# Reshaping a nanobody against a hemerythrin domain protein

The target is a hemerythrin domain-containing protein from Ferrovibrio sp., and the site is a helical surface mixing charged and hydrophobic side chains.

Target sequence: MSATERYRLHHIELDALFDRVHHSLHNTAGESWARDLTRLLAEFTSRLSTHLSVEDHTLYPTLLAAGDRNLATMATRYQNEMGDLYKSYMEFWQRWRTSGALHREIDRFLPEARQIFARLRARIEREDRELYPLADQVLG

Starting nanobody: QVQLVESGGGLVRTGGSLRLSCAASGSTSSSLRFKWYRQAPGLQREWIATIYSAGPTTYASSVEGRFTGSRENEETVYLYLNNLEPEDTAVYYCEVEVIEDFGGYWGQGTQVTVSS

Here is the predicted structure of the unmutated complex.
């Protein structure tokens, strides 16, 4: 049972939502597309916010207190970067949270959605590949 | 642009096995995340597996334990279909996510038919 197992499980849940969002952004046919995507985005937003709150209140304080300089430096950088990215995501969510907005401005919505989800998914993937292995090595 | 070619489908008896492949081509240096879907006649397209650039493959519960995904290299993945049953009959599609910009491409699909 690794120190990061709980957070990796959260990432698996988020990955399923990422896959559903990706599919929806590239398959825009259907009368209910905007409504279904709006509900999916609301679910994603809720899961992302909960995950980041748990990271901020539990994981990152633990990493900073672990006594390893390299881990503390990486954890600080990752936490700050995700905080900025989350702000950008919430601005995106506020712009696009209704199906009417998506429908009216689909040509603006799709590139913005692709950009923010690419940034989020890449950032979470780096946690899995870089931060979490270092945390597990240091904390056991 | 990235193009995907699925292959390996065919007719097989119940209990049989097949290996599907998905090969990406095109001039890109982008990293790819591969996904497998299937669609039976008259049904919605069903996600069945995601093959990441690193780490374990994830599966839909309907196929977990019977299907195995693997990655040969950055541009080619396989899906091993074992213990096939008639309800697995479908067109199997490969979709790729371009990791850097959340881009997406689909292949044309490969037919899998499982006879009794």
């Amino acid at each position: 049972m690794s120190a990061t197992e709980r957070y990796r499980l959260h990432h698996i849940e988020l990955d399923a939502l990422f896959d559903r969002v990706h599919h929806s952004l590239h398959n825009t046919a259907g009368e209910s597309w905007a409504r279904d995507l709006t509900r999916l985005l609301a679910e994603f937003t809720s899961r992302l916010s909960t995950h980041l709150s748990v990271e901020d209140h539990t994981l990152y304080p633990t990493l900073l207190a672990a006594g390893d300089r390299n881990l503390a430096t990486m954890a600080t950088r990752y936490q700050n970067e995700m905080g900025d990215l989350y702000k950008s995501y919430m601005e995106f969510w506020q712009r696009w949270r209704t199906s009417g907005a998506l429908h009216r401005e689909i040509d603006r919505f799709l590139p913005e959605a692709r950009q923010i989800f690419a940034r989020l998914r890449a950032r979470i993937e780096r946690e899995d590949r870089e931060l979490y292995p270092l945390a597990d090595q240091v904390l056991g | 642009q990235v193009q995907l070619v699925e292959s390996g489908g065919g007719l097989v008896r119940t209990g049989g096995s097949l290996r599907l492949s998905c090969a990406a081509s095109g001039s890109t240096s982008s990293s790819l995340r591969f996904k497998w879907y299937r669609q039976a006649p008259g049904l919605q397209r069903e996600w069945i597996a995601t093959i990441y650039s690193a780490g374990p493959t994830t599966y839909a519960s309907s196929v977990e334990g019977r299907f195995t995904g693997s990655r040969e290299n950055e541009e080619t993945v396989y899906l091993y279909l074992n213990n096939l049953e008639p309800e697995d009959t479908a067109v199997y599609y490969c979709e790729v996510e371009v990791i850097e910009d959340f881009g997406g491409y689909w292949g044309q699909g490969t037919q899998v038919t499982v006879s009794s």

Every structure and binding effect here is computed rather than measured. Numbering runs sequentially along each chain, without an antibody scheme. Each trial modifies the current lead, initially the starting nanobody.

## R33W/E97H/F102L/G103Y

Binder R33 and E97 form salt bridges with target E125 and R121, respectively. In CDR3, F102 nestles among target F18, V21, H22, L25, R114, F117 and A118, while the binder's G103 backbone hydrogen-bonds to target H22. Would you expect these replacements to destabilise the complex?

Yes, it is predicted to be greatly destabilised, and no reliable pose emerges. Losing the salt bridges and the phenyl ring could both contribute.

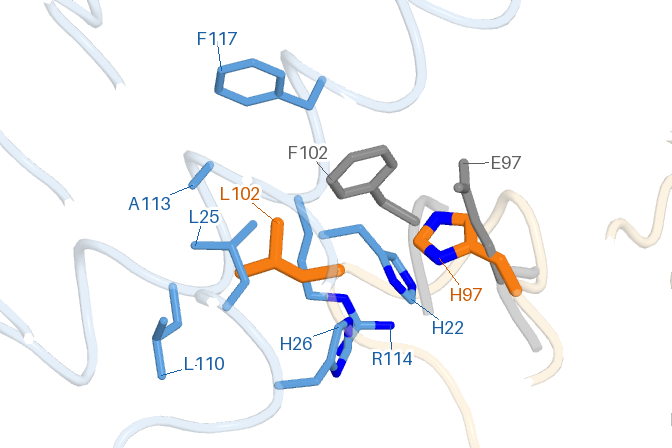
F102L/E97H near target H22, L25 and F117, with old side chains gray, new ones orange and target residues blue. Only one of the repeated predictions is pictured each time, with dashes for its possible hydrogen bonds; a bond that most other predictions lack is treated as absent in the text.

## R33T/D101R/F102T/G103Q

Binder D101 pairs with target R114, beside the contacts of binder F102 and G103, while R33 reaches target E125. If these replacements went in, would the complex be more or less stable?

Far less stable, by prediction, with no dependable placement. An arginine at binder position 101 may repel target R114.

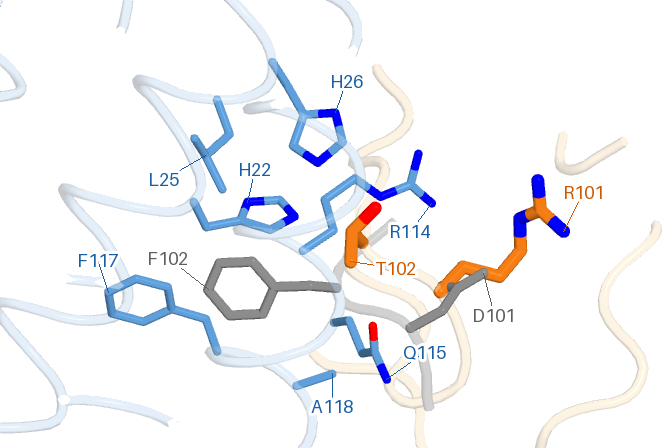
F102T/D101R on the earlier pose, near target H22, R114 and F117.

## R33G/Y52I/F102W/G104R

Besides R33 and F102, this trial changes binder Y52, which rests on target D15, and G104, whose backbone bonds to target H26. Would the variant be a stronger or weaker candidate?

Much weaker, the prediction suggests, and its pose is unresolved. Tryptophan preserves aromatic character but may be too large here.

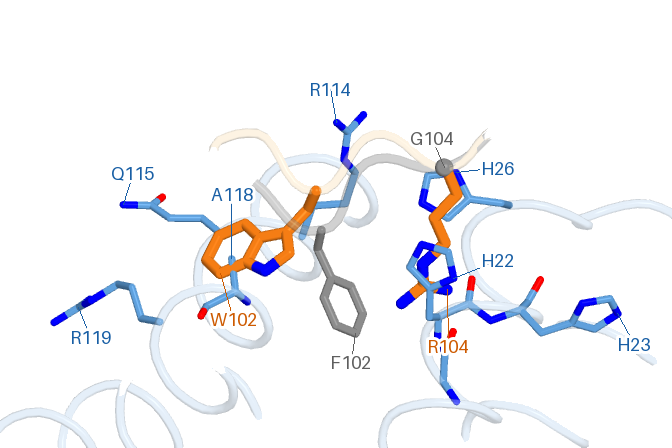
F102W/G104R on the earlier pose, near target V21, H22 and H26.

## Y52N/E95T/E97N/D101E

Binder Y52 and E95 lie against target D15 and H22, while binder E97 and D101 pair with target R121 and R114. Would you expect these replacements to loosen the binder's hold?

Yes, the modelled hold loosens. The binder shifts: N52 grazes target R8 and D128, N97 brushes target R121, and T95 and E101 find no lasting partners. New salt bridges elsewhere apparently fail to compensate.

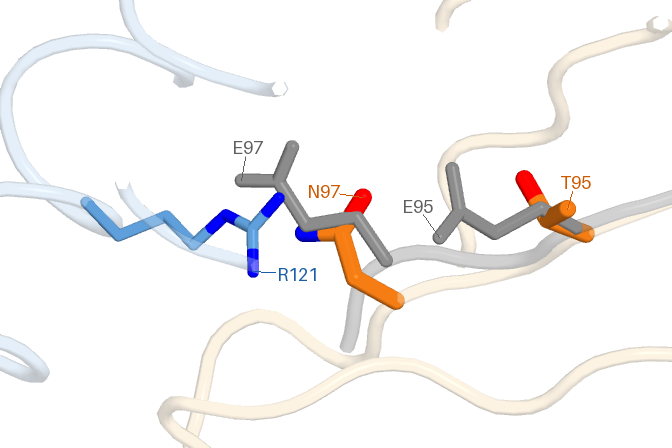
E97N/E95T near target R121, with the old binder overlaid on the new pose.

## S53T/E97T/D101L/G103S

Binder S53 has no steady partner, E97 and D101 pair with target arginines, and G103 bonds to target H22. Is this set worth making?

Probably not, as binding is predicted to fall sharply. The pose is uncertain, but removing both acids plausibly costs attraction to target R114 and R121.

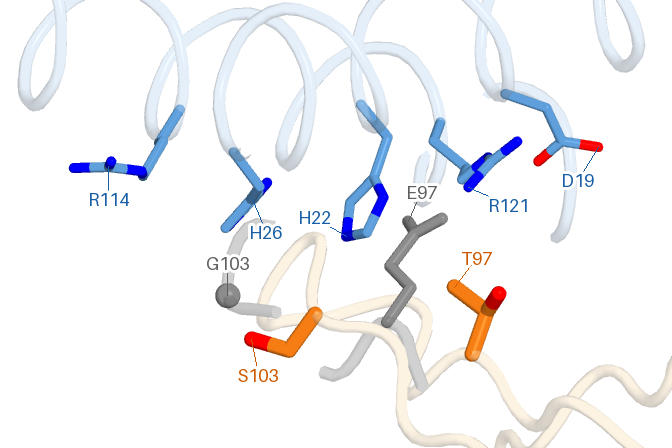
E97T/G103S near target D19, H22 and R121.

## R33V/F102Y/G103P/G104E

Binder R33 pairs with target E125, and the backbone of binder residues 102–104 bonds to target H22 and H26. Suppose these replacements were present. Would this become a poorer binder?

Yes, a far poorer one is predicted, without a convincing pose. Proline restricts the backbone and lacks an amide hydrogen, so it may distort the loop.

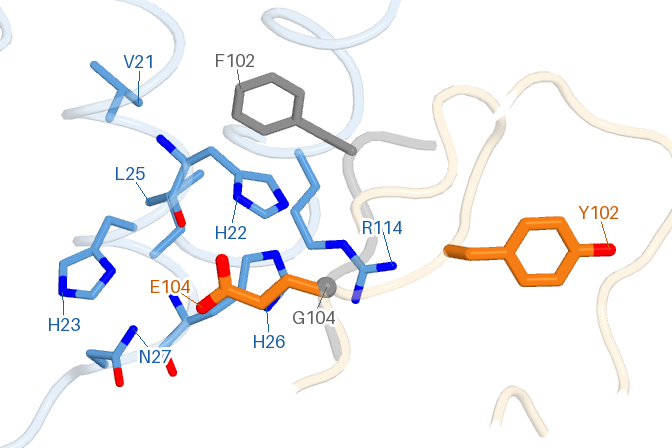
F102Y/G104E on the earlier pose, near target H22, L25 and H26.

## R33T/Y52F/F102H/G103D

Binder R33 and Y52 meet target acids, F102 covers the hydrophobic patch, and G103 bonds to target H22. Would you expect this combination to destabilise the complex?

Yes, severe destabilisation is predicted, leaving the new contacts unknown. Histidine may be too polar to stand in for phenylalanine.

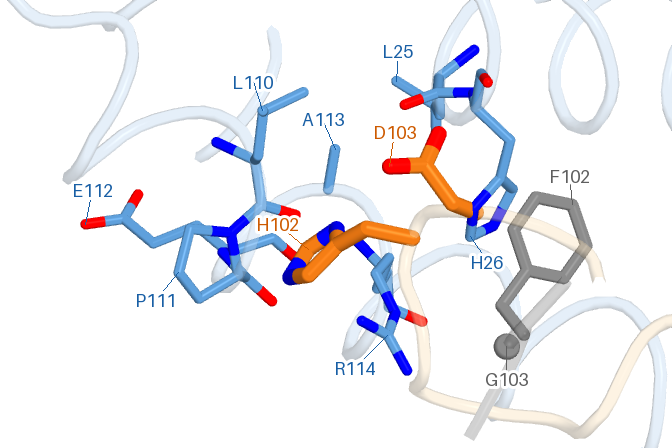
F102H/G103D on the earlier pose, near target L25, H26 and R114.

## T50L/S53R/V96L/E97Y

Binder T50 hydrogen-bonds to target D19, V96 skims target H22, E97 pairs with target R121, and S53 has no regular contact. With these replacements, would the complex be more or less stable?

Much less stable in the computation, with no settled pose. Larger side chains at 50 and 97 may crowd the interface while removing polar bonds.

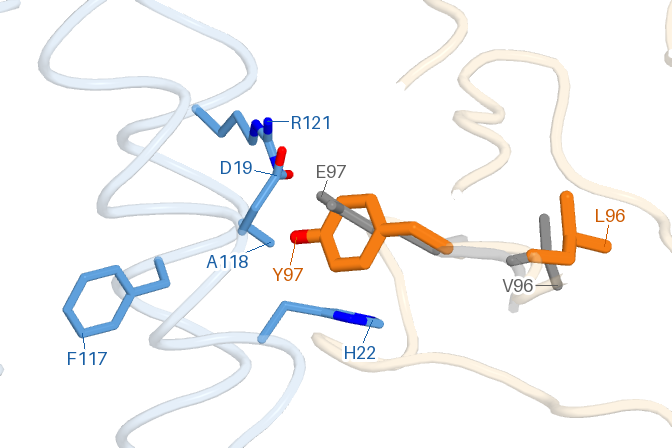
E97Y/V96L on the earlier pose, near target D19, H22 and R121.

## R33I/K35Y/G103R/G104D

Binder R33 and K35 form salt bridges with target E125 and D19, and the two glycines bond to target histidines. Would this variant be a stronger or weaker candidate?

Far weaker, it seems from the prediction, which cannot place it reliably. Stripping positive charge from CDR1 may leave those acids unpartnered.

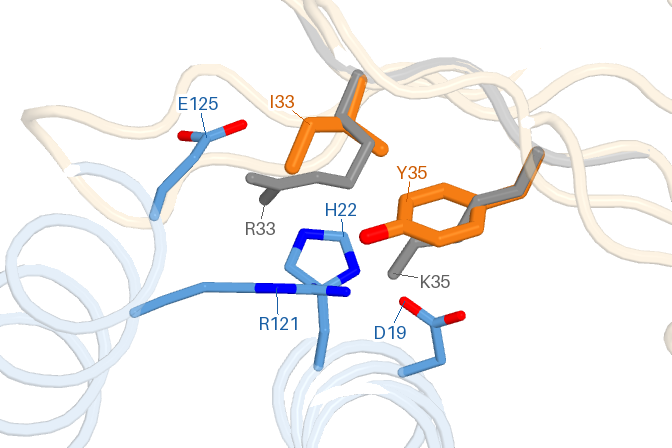
K35Y/R33I on the earlier pose, near target D19, R121 and E125.

## E95A/F102K/G103F/G104S

Binder E95 leans on target H22, F102 occupies the hydrophobic patch, and the glycines bond to target H22 and H26. Would you expect these replacements to loosen the hold?

Yes, the predicted hold loosens drastically, and no clear arrangement remains. Burying lysine's charge where the phenyl ring sat is probably costly.

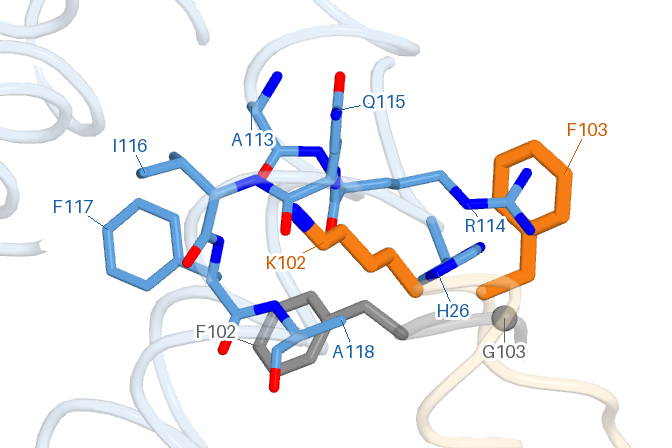
F102K/G103F on the earlier pose, near target H26, R114 and F117.

## S29F/D101E/G103D/G104S

Binder S29 makes no lasting contact, D101 pairs with target R114, and the glycines bond to target H22 and H26. Are these replacements worth it?

Not for binding, where little change is expected, so the starting nanobody remains the current lead. Binder D103 takes over the salt bridge to target R114 and bonds to target H26. Binder E101 and S104 touch only lightly, and F29 stays unengaged. Gains and losses seem to balance, and neither glycine appears indispensable.

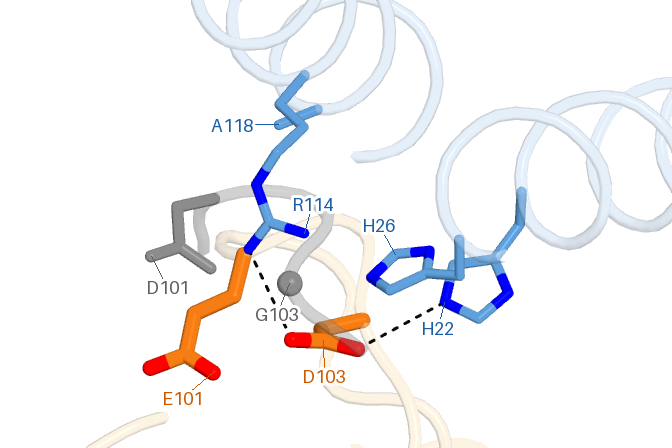
G103D/D101E near target H22, H26, R114 and A118.

## R33Y/Y52R/I99R/F102L

Binder I99 brushes target A118 and E125, R33 and Y52 meet target acids, and F102 fills the hydrophobic patch. With these replacements present, would the binder be poorer?

Yes, far poorer by prediction, with no trustworthy pose. Leucine may underfill the patch, and an arginine at 99 could be repelled by target R121.

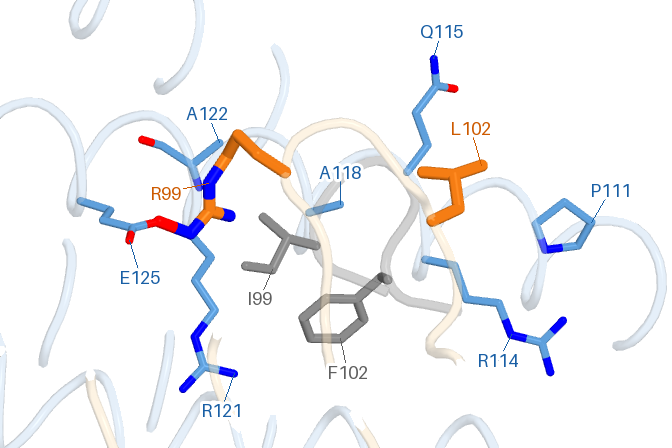
F102L/I99R near target R114, A118, R121 and E125.

## S30R/E97Q/D101E/G104S

Binder E97 pairs with target R121 but also sits near negatively charged target D19. Binder D101 and G104 bond to target R114 and H26, while S30 lacks a partner. Would you expect these replacements to destabilise the complex?

No, it is predicted to be stabilised, and this variant becomes the current lead. In a shifted pose, binder Q97 hydrogen-bonds to both target D19 and R121. Binder R30, E101 and S104 make only glancing contacts, while S31 gains a bond to target R129. Glutamine plausibly relieves repulsion while keeping glutamate's reach, which the earlier asparagine lacks, though its contribution is not isolated.

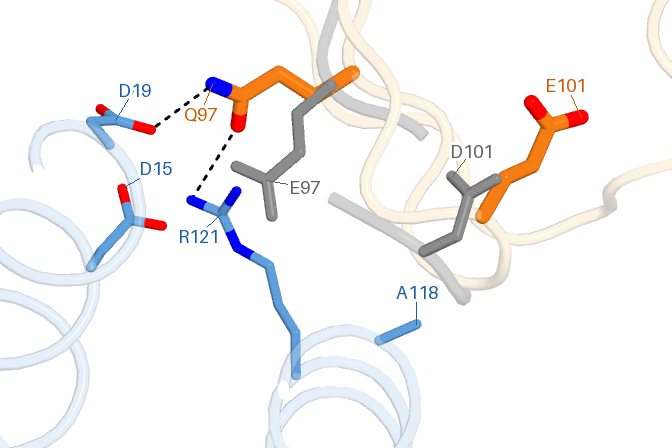
E97Q/D101E near target D19, A118 and R121, with the old binder overlaid on the new pose.

## R33S/K35N/F102Y/S104A

Binder R33 now pairs with target D15 and E125, and K35 with target D15 and D19. Binder F102 keeps its patch, and S104 grazes target H22. Would these replacements make the complex more or less stable?

Far less stable, the modelling suggests, with no credible pose. Lost salt bridges and a hydroxyl in hydrophobic surroundings are both possible causes.

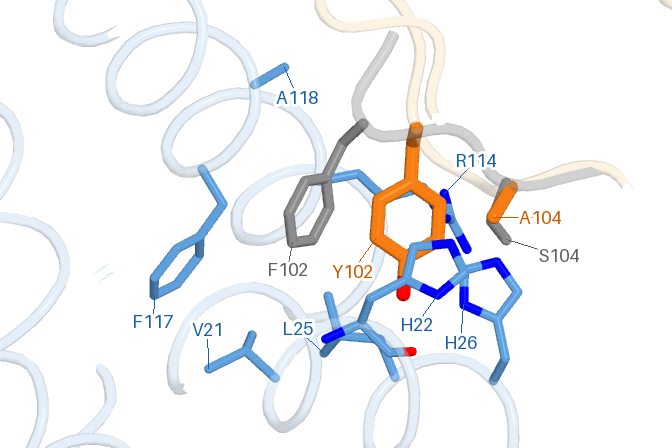
F102Y/S104A on the earlier pose, near target V21, H22 and F117.

## T58M/Q97Y/F102L/G103S

Binder Q97 links target D19 and R121, beside the patch under F102. Binder T58 and G103 lightly touch target I12 and H22. Would this variant be a stronger or weaker candidate?

Much weaker is the prediction, and its placement is unclear. Tyrosine at 97 and leucine at 102 may each fit poorly, consistent with their earlier appearances.

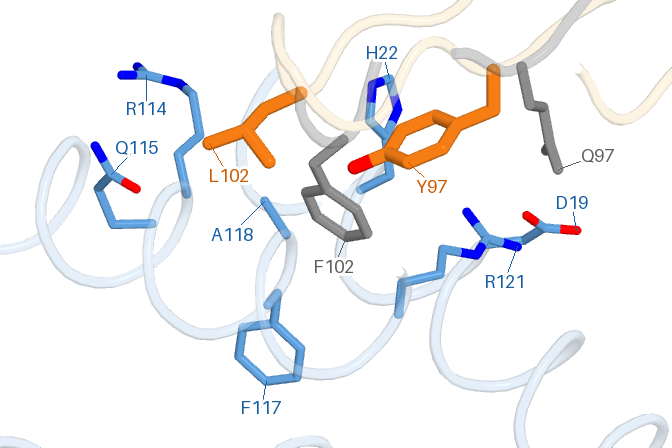
F102L/Q97Y on the earlier pose, near target D19, F117 and R121.

## S31I/A54S/P56R/T58K

Binder S31 contacts target E125 and R129, A54 rests on target R129, T58 skims target I12, and P56 has no steady partner. Would you expect these replacements to loosen the hold?

No, the predicted hold tightens, making this the current lead. The pose moves, bringing binder S54 and R56 against target I12, while I31 and K58 make no persistent contact. Binder R30 takes over from R33 in pairing with target E125, and binder L32 settles against target R121. The gain may come from this repositioning, but the contacts do not single out a replacement.

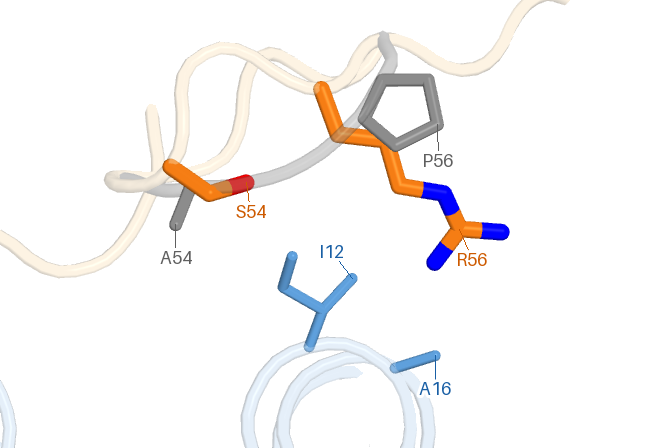
A54S/P56R near target I12 and A16, with the old binder overlaid on the new pose.

## S30R/S31I/A54S/P56R/T58K/E97Q/D101E/G104S together

The best design carries these replacements. It is predicted to bind far better than the starting nanobody, with moderate confidence in its modelled interface.

Final sequence: QVQLVESGGGLVRTGGSLRLSCAASGSTSRILRFKWYRQAPGLQREWIATIYSSGRTKYASSVEGRFTGSRENEETVYLYLNNLEPEDTAVYYCEVQVIEEFGSYWGQGTQVTVSS

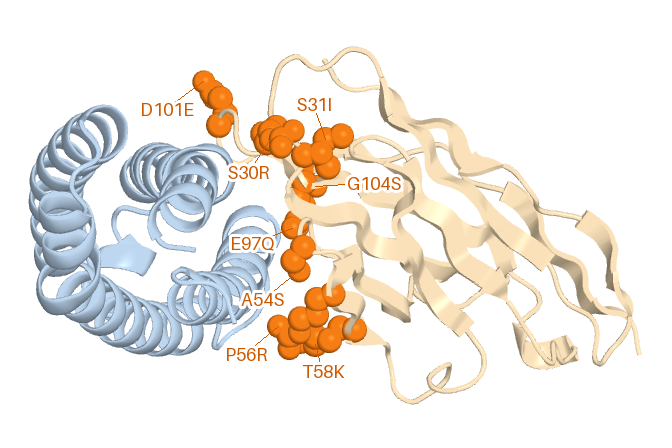
The whole final complex, with the target pale blue, the binder pale orange and side chains differing from the start as orange spheres.

## What this target wants from a binder

The predictions favor phenylalanine at binder position 102, against target F18, V21, L25 and F117, with the loop's backbone bonding to target H22 and H26. They also favor positive side chains at 33 and 35, facing target D15 and D19. Every variant altering any of these three positions fares far worse, although always alongside other replacements.

Around that core, the favored design has neutral, polar Q97 against target H22, R30 paired with target E125, aromatic Y52 on target D15 and D19, and hydrophobic I99 on target A118 and A122. Binder S54 and R56 extend the interface to target I12, while positions 101 and 104 tolerate glutamate and serine.

The predictions argue against combinations that replace F102, remove the charges at 33 and 35, put a ring at 97, or leave CDR3 without an acid near target R114.